The target is a bacterial Hpt domain-containing protein, or possibly one domain of it: MDFSVPAQRLGLEIEEYIDLIELFLETSETDISGMEKAAVVSDYAALAERSHSLKGSSGNLGLNEIYEKAKQIEANARNNSLEGLDNLLLHIKQQVVAITDSVKAQA

The starting binder is a nanobody, numbered sequentially along its chain rather than by an antibody scheme: QVQLQESGGGLVQAGGSLRLSCAVSGITVSTANMYWYRQAPGKQRELVAIIYSNGKIGYADSAKGRFTISRDNTKNTVYLQMDNLKPEDTAVYYCNAERKRIEYWGQGTQVTVSS

Structure prediction before any mutation:
Amino acid sequence: MDFSVPAQRLGLEIEEYIDLIELFLETSETDISGMEKAAVVSDYAALAERSHSLKGSSGNLGLNEIYEKAKQIEANARNNSLEGLDNLLLHIKQQVVAITDSVKAQA
Amino acid sequence: QVQLQESGGGLVQAGGSLRLSCAVSGITVSTANMYWYRQAPGKQRELVAIIYSNGKIGYADSAKGRFTISRDNTKNTVYLQMDNLKPEDTAVYYCNAERKRIEYWGQGTQVTVSS
Repeated sequence: MDFSVPAQRLGLEIEEYIDLIELFLETSETDISGMEKAAVVSDYAALAERSHSLKGSSGNLGLNEIYEKAKQIEANARNNSLEGLDNLLLHIKQQVVAITDSVKAQA
Repeated sequence: QVQLQESGGGLVQAGGSLRLSCAVSGITVSTANMYWYRQAPGKQRELVAIIYSNGKIGYADSAKGRFTISRDNTKNTVYLQMDNLKPEDTAVYYCNAERKRIEYWGQGTQVTVSS
């Protein structure tokens, strides 16, 4: 992934953008875990809250694929639905791995 | 530094009860989401119970009606009362804390339920 485009859109040096990406990678792990926990106990409100947080943080960094999937999870949770949750989370996790790999490649 | 120390595990006969404790230092339990997990041999770790910072409680289906999570803020401790234990409840039980999107884990306590 080329981080220079989203860094420029945010008015950041690439190193500053990568610092924010590293923080996002840490917090996304917790948000994903929180969504999985909420699903186990059928807590749709907590699921919506966690997915909303991931939607916000991914959107702020221009991570559109994660943003769109978090948005879908949030919408489903607000309708008391876990529809597609496993697949949506799998795709989010795959994107997190791809971003992690891109950060390592730029070191 | 944050530490979670589980205790109260042991060997118990089916139908018996145990009370697990998770003593917490380094964070205040009332500001954290607190969880009990368990992991049986050869199985994935699974969530058992949640108590959120605001006091809301949730249970996995396997725990409902038999297990009770609670919190004592003056002792900074979380409990899991386990009643009517079954051999299927045999596992290492882990305390887990989440505060400000950081997770902390205890070392676990063994629960063995004999038939």

All structures and binding effects described here, however plausible, are computed rather than measured.

## Step 1: Glu103 to tyrosine

With tyrosine in place of Glu103, in the binder's CDR3 loop, the design ranks far worse than the starting incumbent. The glutamate forms a salt bridge with target Lys37 and a hydrogen bond to target Ser33. Tyrosine cannot supply that charge, and the variant has no reliable modelled pose.

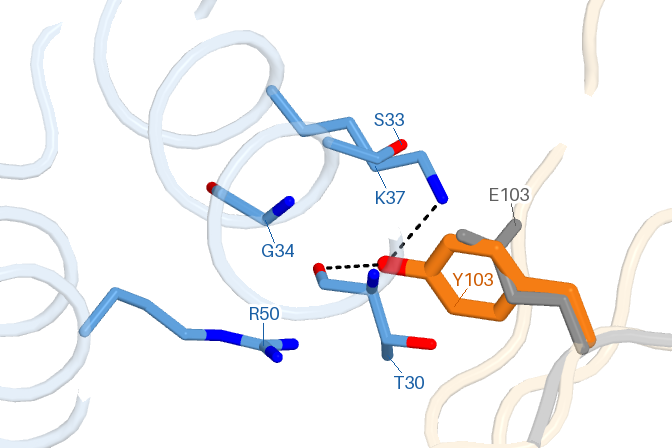
Tyrosine (orange) in place of Glu103 (gray), with target residues including Ser33 and Lys37 in blue. In every panel, a dashed line is a polar contact in that particular model; the discussion ignores those that don't recur across predictions.

## Step 2: Glu103 to proline

Proline in place of Glu103 scores far below the incumbent. The complex cannot be placed with confidence. Proline offers no polar side chain to target Ser33 or Lys37, and its ring may also constrain the loop.

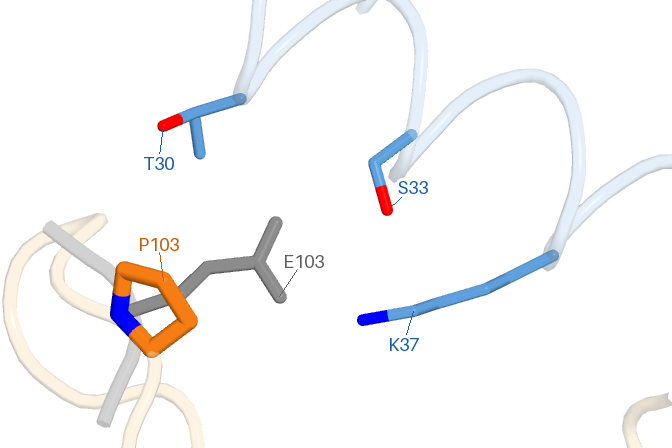
Proline in place of Glu103, near target Thr30, Ser33 and Lys37.

## Step 3: Ile50 to glutamine

Glutamine in place of Ile50, in CDR2, makes the design far less likely to bind, by the model. Isoleucine rests against target Lys37 and Val41. The variant's pose is uncertain, but a polar amide probably suits the valine and the lysine's hydrocarbon stem poorly.

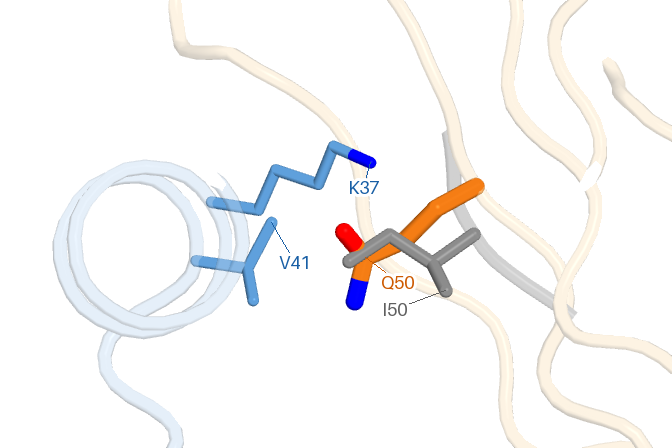
Glutamine in place of Ile50, beside target Lys37 and Val41.

## Step 4: Glu103 to aspartate

Aspartate in place of Glu103 is far inferior by the score, and yields no dependable pose. The charge survives, but the side chain is one carbon shorter, so reaching target Ser33 and Lys37 may matter as well.

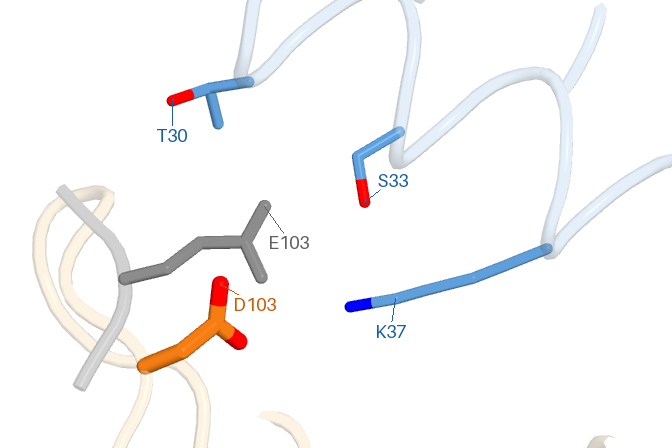
Aspartate in place of Glu103, near target Thr30, Ser33 and Lys37.

## Step 5: Tyr52 to arginine

With arginine in place of Tyr52, in CDR2, predicted affinity is far lower. The tyrosine hydrogen-bonds to Asp43, in a target loop. Arginine could in principle pair with that acid, yet the model finds no convincing arrangement.

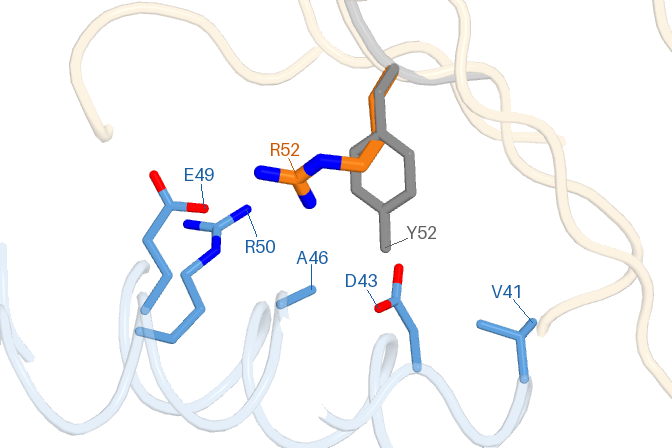
Arginine in place of Tyr52, laid onto the earlier design's pose near target Asp43, Ala46 and Arg50.

## Step 6: Tyr52 to leucine

Leucine in place of Tyr52 ranks far worse. It has neither the aromatic ring nor the hydroxyl that bonds to target Asp43, and the binder's position becomes uncertain. Hydrophobic bulk alone seems insufficient.

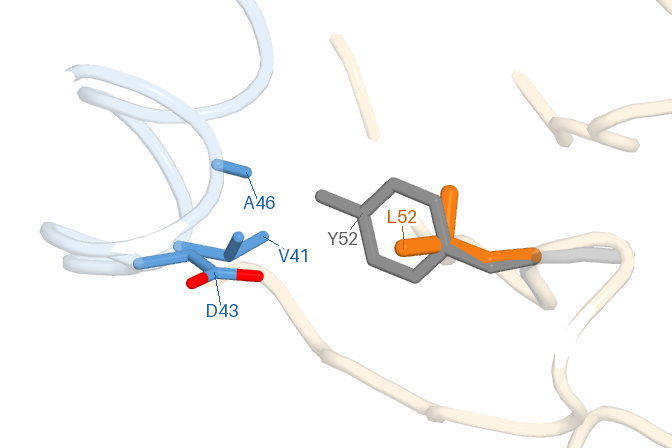
Leucine in place of Tyr52, laid onto the earlier design's pose near target Val41, Asp43 and Ala46.

## Step 7: Glu98 to aspartate

Aspartate in place of Glu98, in CDR3, scores far below the incumbent. Glutamate lies against target Thr30 and forms a salt bridge with target Arg50. The shorter acid may struggle to do both, though there is no trustworthy pose to inspect.

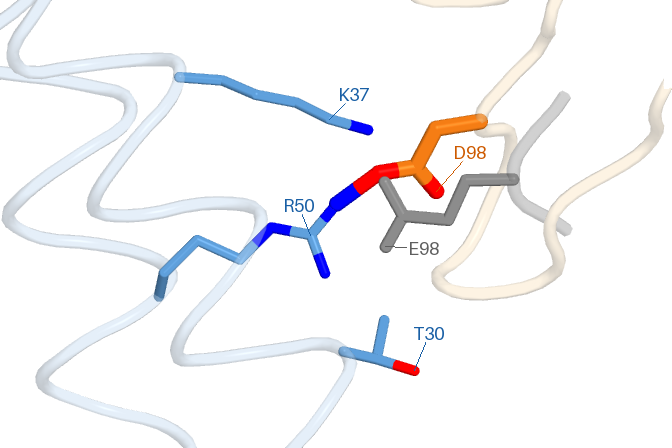
Aspartate in place of Glu98, near target Thr30, Lys37 and Arg50.

## Step 8: Arg101 to tyrosine

Tyrosine in place of Arg101, in CDR3, ranks better, and this design becomes the incumbent. Both residues pack against target Thr27, Thr30 and Asp31 and make a backbone hydrogen bond to Thr30. The salt bridge to Asp31 becomes a hydrogen bond, and the bond to target Ser53 disappears. Binder Asn96 and Glu103 also lose hydrogen bonds to target Lys37 and Ser33, respectively. These losses do not explain the gain; perhaps a rigid ring fits the helical surface better than a flexible chain.

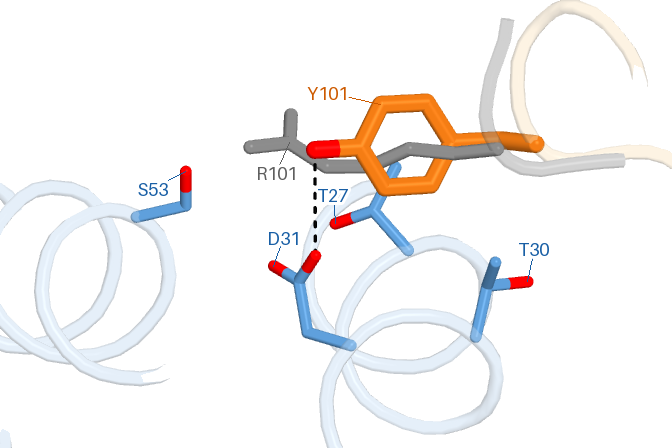
Tyrosine in place of Arg101, with target Thr27, Thr30, Asp31 and Ser53.

## Step 9: Tyr59 to leucine

Leucine in place of Tyr59, in CDR2, scores about level with the new incumbent, which stays. Tyrosine only grazes target Val40 and Val41, and leucine grazes just Val41, so little seems to rest on this side chain.

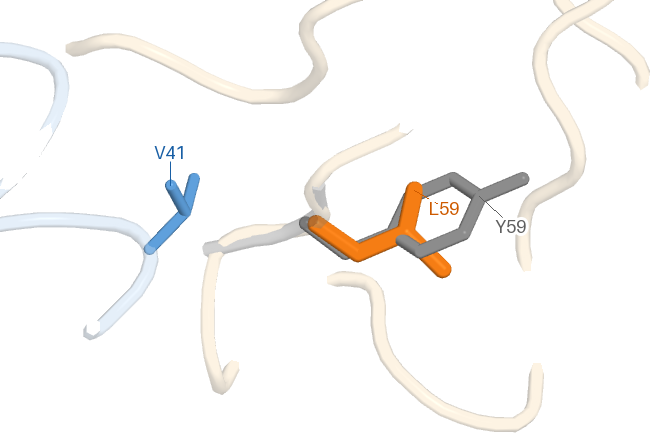
Leucine in place of Tyr59, near target Val41.

## Step 10: Tyr52 to methionine

Methionine in place of Tyr52 leaves the design far less likely to bind, by the model, and without a settled pose. In this incumbent the tyrosine merely brushes target Ala38, Asp43 and Ala46, so its contacts do not explain the drop. The arginine and leucine results likewise suggest that the ring's shape matters.

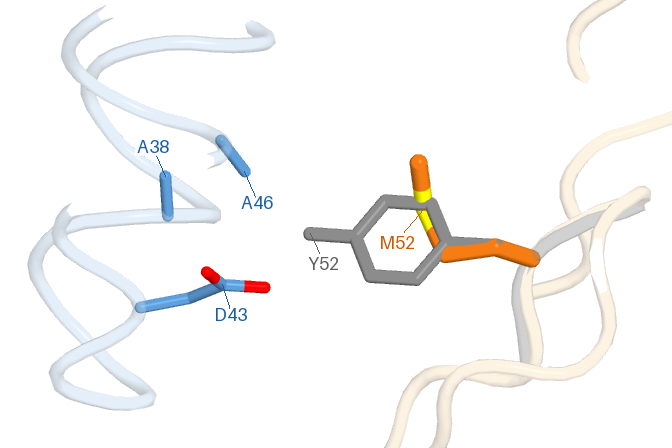
Methionine in place of Tyr52, laid onto the earlier design's pose near target Ala38, Asp43 and Ala46.

## Step 11: Ile50 to valine

Valine in place of Ile50 lowers predicted affinity. One carbon smaller, it keeps the contact with target Val41 but loses that with Lys37. Binder Leu47 and Tyr52 gain packing on target Val41 and Ala46, respectively, apparently without making up for isoleucine's bulk.

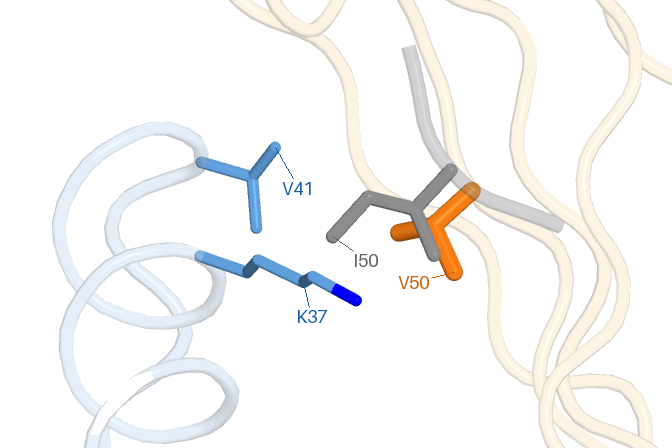
Valine in place of Ile50, beside target Lys37 and Val41.

## Step 12: Tyr35 to glutamate

Glutamate in place of Tyr35, in CDR1, is inferior by the score. It packs on target Lys37, as tyrosine does, and adds a salt bridge to it. Binder Tyr52 gains contact with target Ala46 and Glu103 regains its bond to target Ser33, while Ile50 loses touch with Lys37. That lysine already pairs with Glu103, so a ring along its stem may be worth more than another acid.

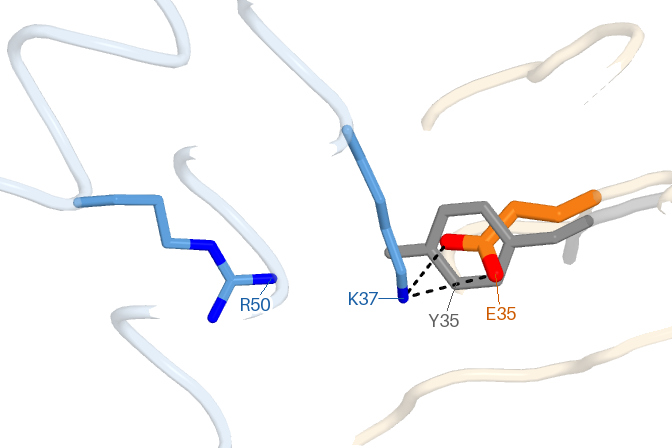
Glutamate in place of Tyr35, near target Lys37 and Arg50.

## Step 13: Glu103 to tyrosine

Tyrosine in place of Glu103, now alongside Tyr101, ranks worse than the incumbent. This time there is a pose to read: the new residue packs on target Thr30 and Ser33 and hydrogen-bonds to Ser33, Lys37 and the Thr30 backbone. Binder Tyr37, in the framework, also gains a bond to Lys37. However, the salt bridge is gone and binder Tyr101 loses its hold on target Asp31, which probably outweighs the additions.

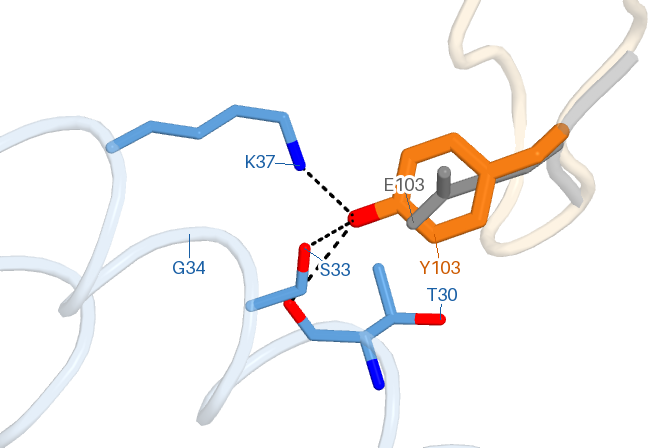
Tyrosine in place of Glu103, with target Thr30, Ser33, Gly34 and Lys37.

## Step 14: Gly58 to alanine

Alanine in place of Gly58, in CDR2, leaves predicted affinity essentially unchanged, and the mutation is not kept. Its methyl group packs on target Val41, which glycine scarcely reaches. Binder Glu103 recovers its bond to target Ser33, but Ile50 loses contact with target Lys37 and Tyr101 its bond to target Asp31. The changes may simply cancel.

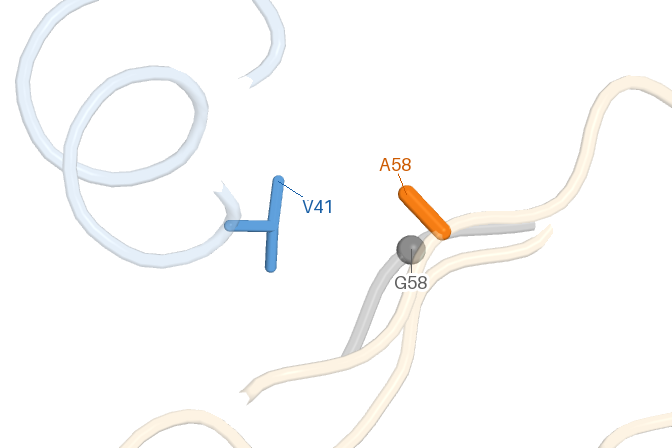
Alanine in place of Gly58, beside target Val41.

## Step 15: Tyr101 to serine

Serine in place of Tyr101 scores below the incumbent. It retains the contacts with target Thr27 and Thr30, including the backbone bond, but seems too short to pack on or bond to Asp31. Binder Glu103 regains its bond to target Ser33, without rescuing the result.

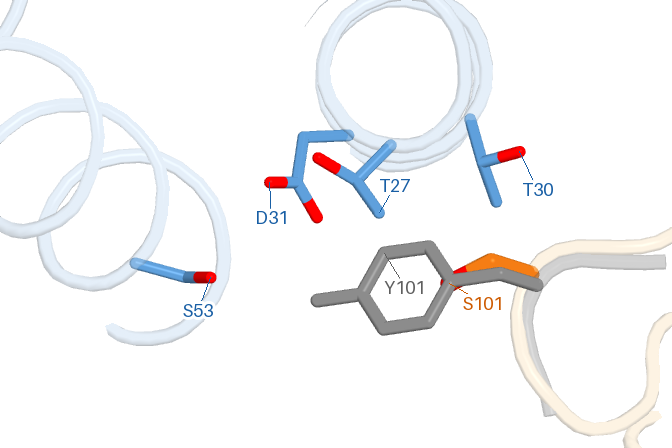
Serine in place of Tyr101, with target Thr27, Thr30, Asp31 and Ser53.

## Step 16: Glu98 to glutamine

With glutamine in place of Glu98, predicted affinity is far lower and no credible pose emerges. Glutamine has the length but not the charge for a salt bridge with target Arg50. Taken with the aspartate result, this suggests the position needs both.

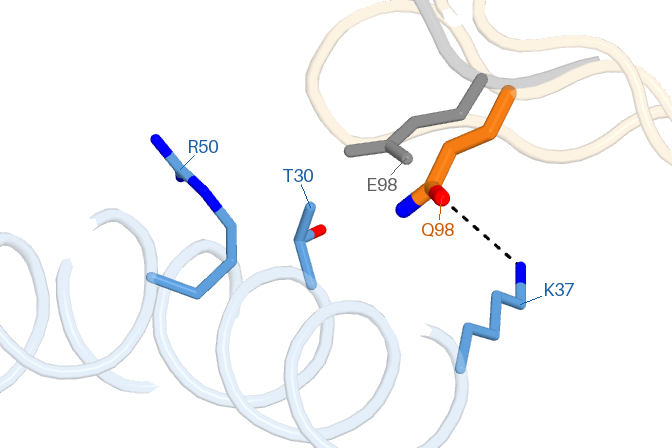
Glutamine in place of Glu98, near target Thr30, Lys37 and Arg50.

## Step 17: Gly58 to leucine

Leucine in place of Gly58 is superior by the score, and joins Tyr101 in the incumbent. Where glycine hardly meets the target, leucine packs on both Val41 and Asp43. Binder Asn96 and Glu103 recover their bonds to target Lys37 and Ser33, while Ile50 loses contact with Lys37 and Tyr101 its bond to target Asp31. Alanine causes most of the same shifts without benefit, so leucine's greater reach is a likely source of the gain.

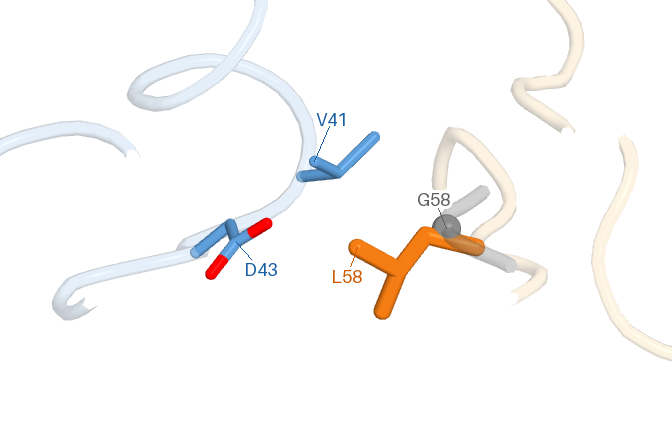
Leucine in place of Gly58, beside target Val41 and Asp43.

## Step 18: Tyr101 to glutamine

Glutamine in place of Tyr101 makes the design less likely to bind, by the model. It keeps the tyrosine's contacts with target Thr27 and Thr30 and the bond to Ser53 seen in this incumbent. It also hydrogen-bonds to target Asp31, and binder Tyr35 gains a bond to target Arg50. Like serine, though, it loses the packing on Asp31, suggesting that covering this surface matters more than extra hydrogen bonds.

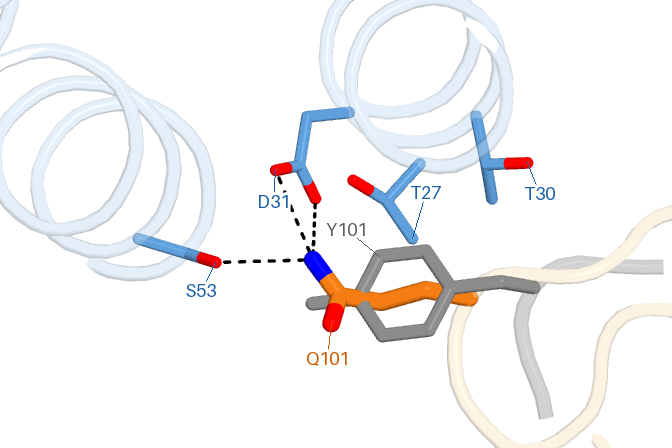
Glutamine in place of Tyr101, with target Thr27, Thr30, Asp31 and Ser53.

## Step 19: Tyr59 to phenylalanine

Phenylalanine in place of Tyr59 ranks about equally, and the incumbent stands. Either ring only skims target Val41, so the hydroxyl appears dispensable.

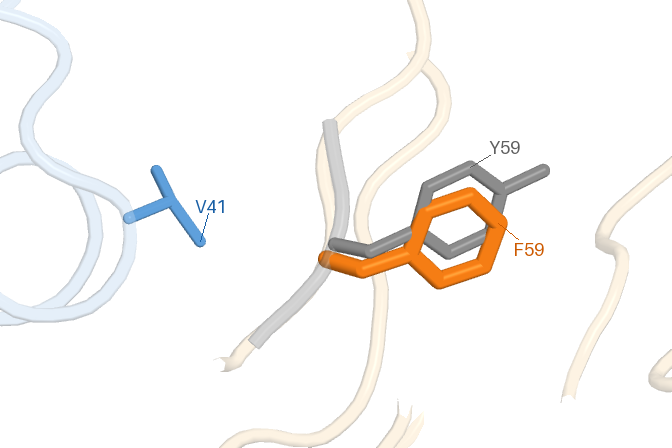
Phenylalanine in place of Tyr59, near target Val41.

## What the target wants

The best design carries tyrosine in place of Arg101 and leucine in place of Gly58. It ranks far better than the start, with a moderately confident predicted interface: QVQLQESGGGLVQAGGSLRLSCAVSGITVSTANMYWYRQAPGKQRELVAIIYSNGKILYADSAKGRFTISRDNTKNTVYLQMDNLKPEDTAVYYCNAERKYIEYWGQGTQVTVSS

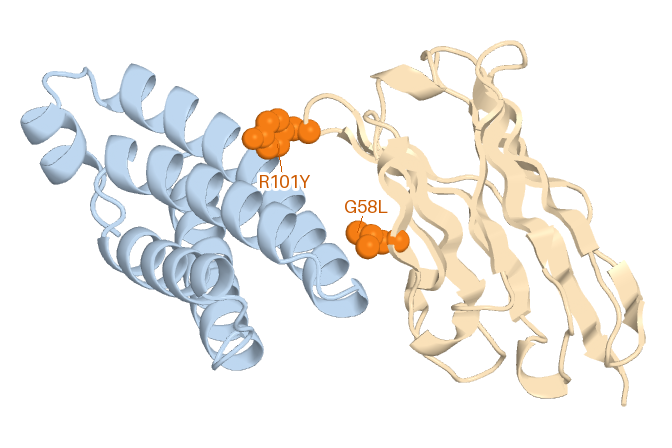
The final complex, with the target in pale blue, the binder in pale orange and the changed side chains as orange spheres.

The predictions favor full-length glutamates at binder positions 98 and 103, paired with target Arg50 and Lys37. That lysine is also flanked by binder Tyr35, Tyr37 and Leu47 and hydrogen-bonded by Asn96. At binder position 101, they favor tyrosine lying across target Thr27, Thr30 and Asp31.

Around target Val41, the preference is for sizeable hydrophobic side chains: isoleucine at binder position 50 and leucine at 58. Binder Tyr52 and Lys56 engage target Asp43, while position 59 tolerates both leucine and phenylalanine.

The predictions argue against shortening or neutralizing either glutamate, giving up the rings at 35, 52 or 101, and making position 50 smaller or polar. Here, an added hydrogen bond or salt bridge is no assurance of higher predicted affinity when it costs existing packing.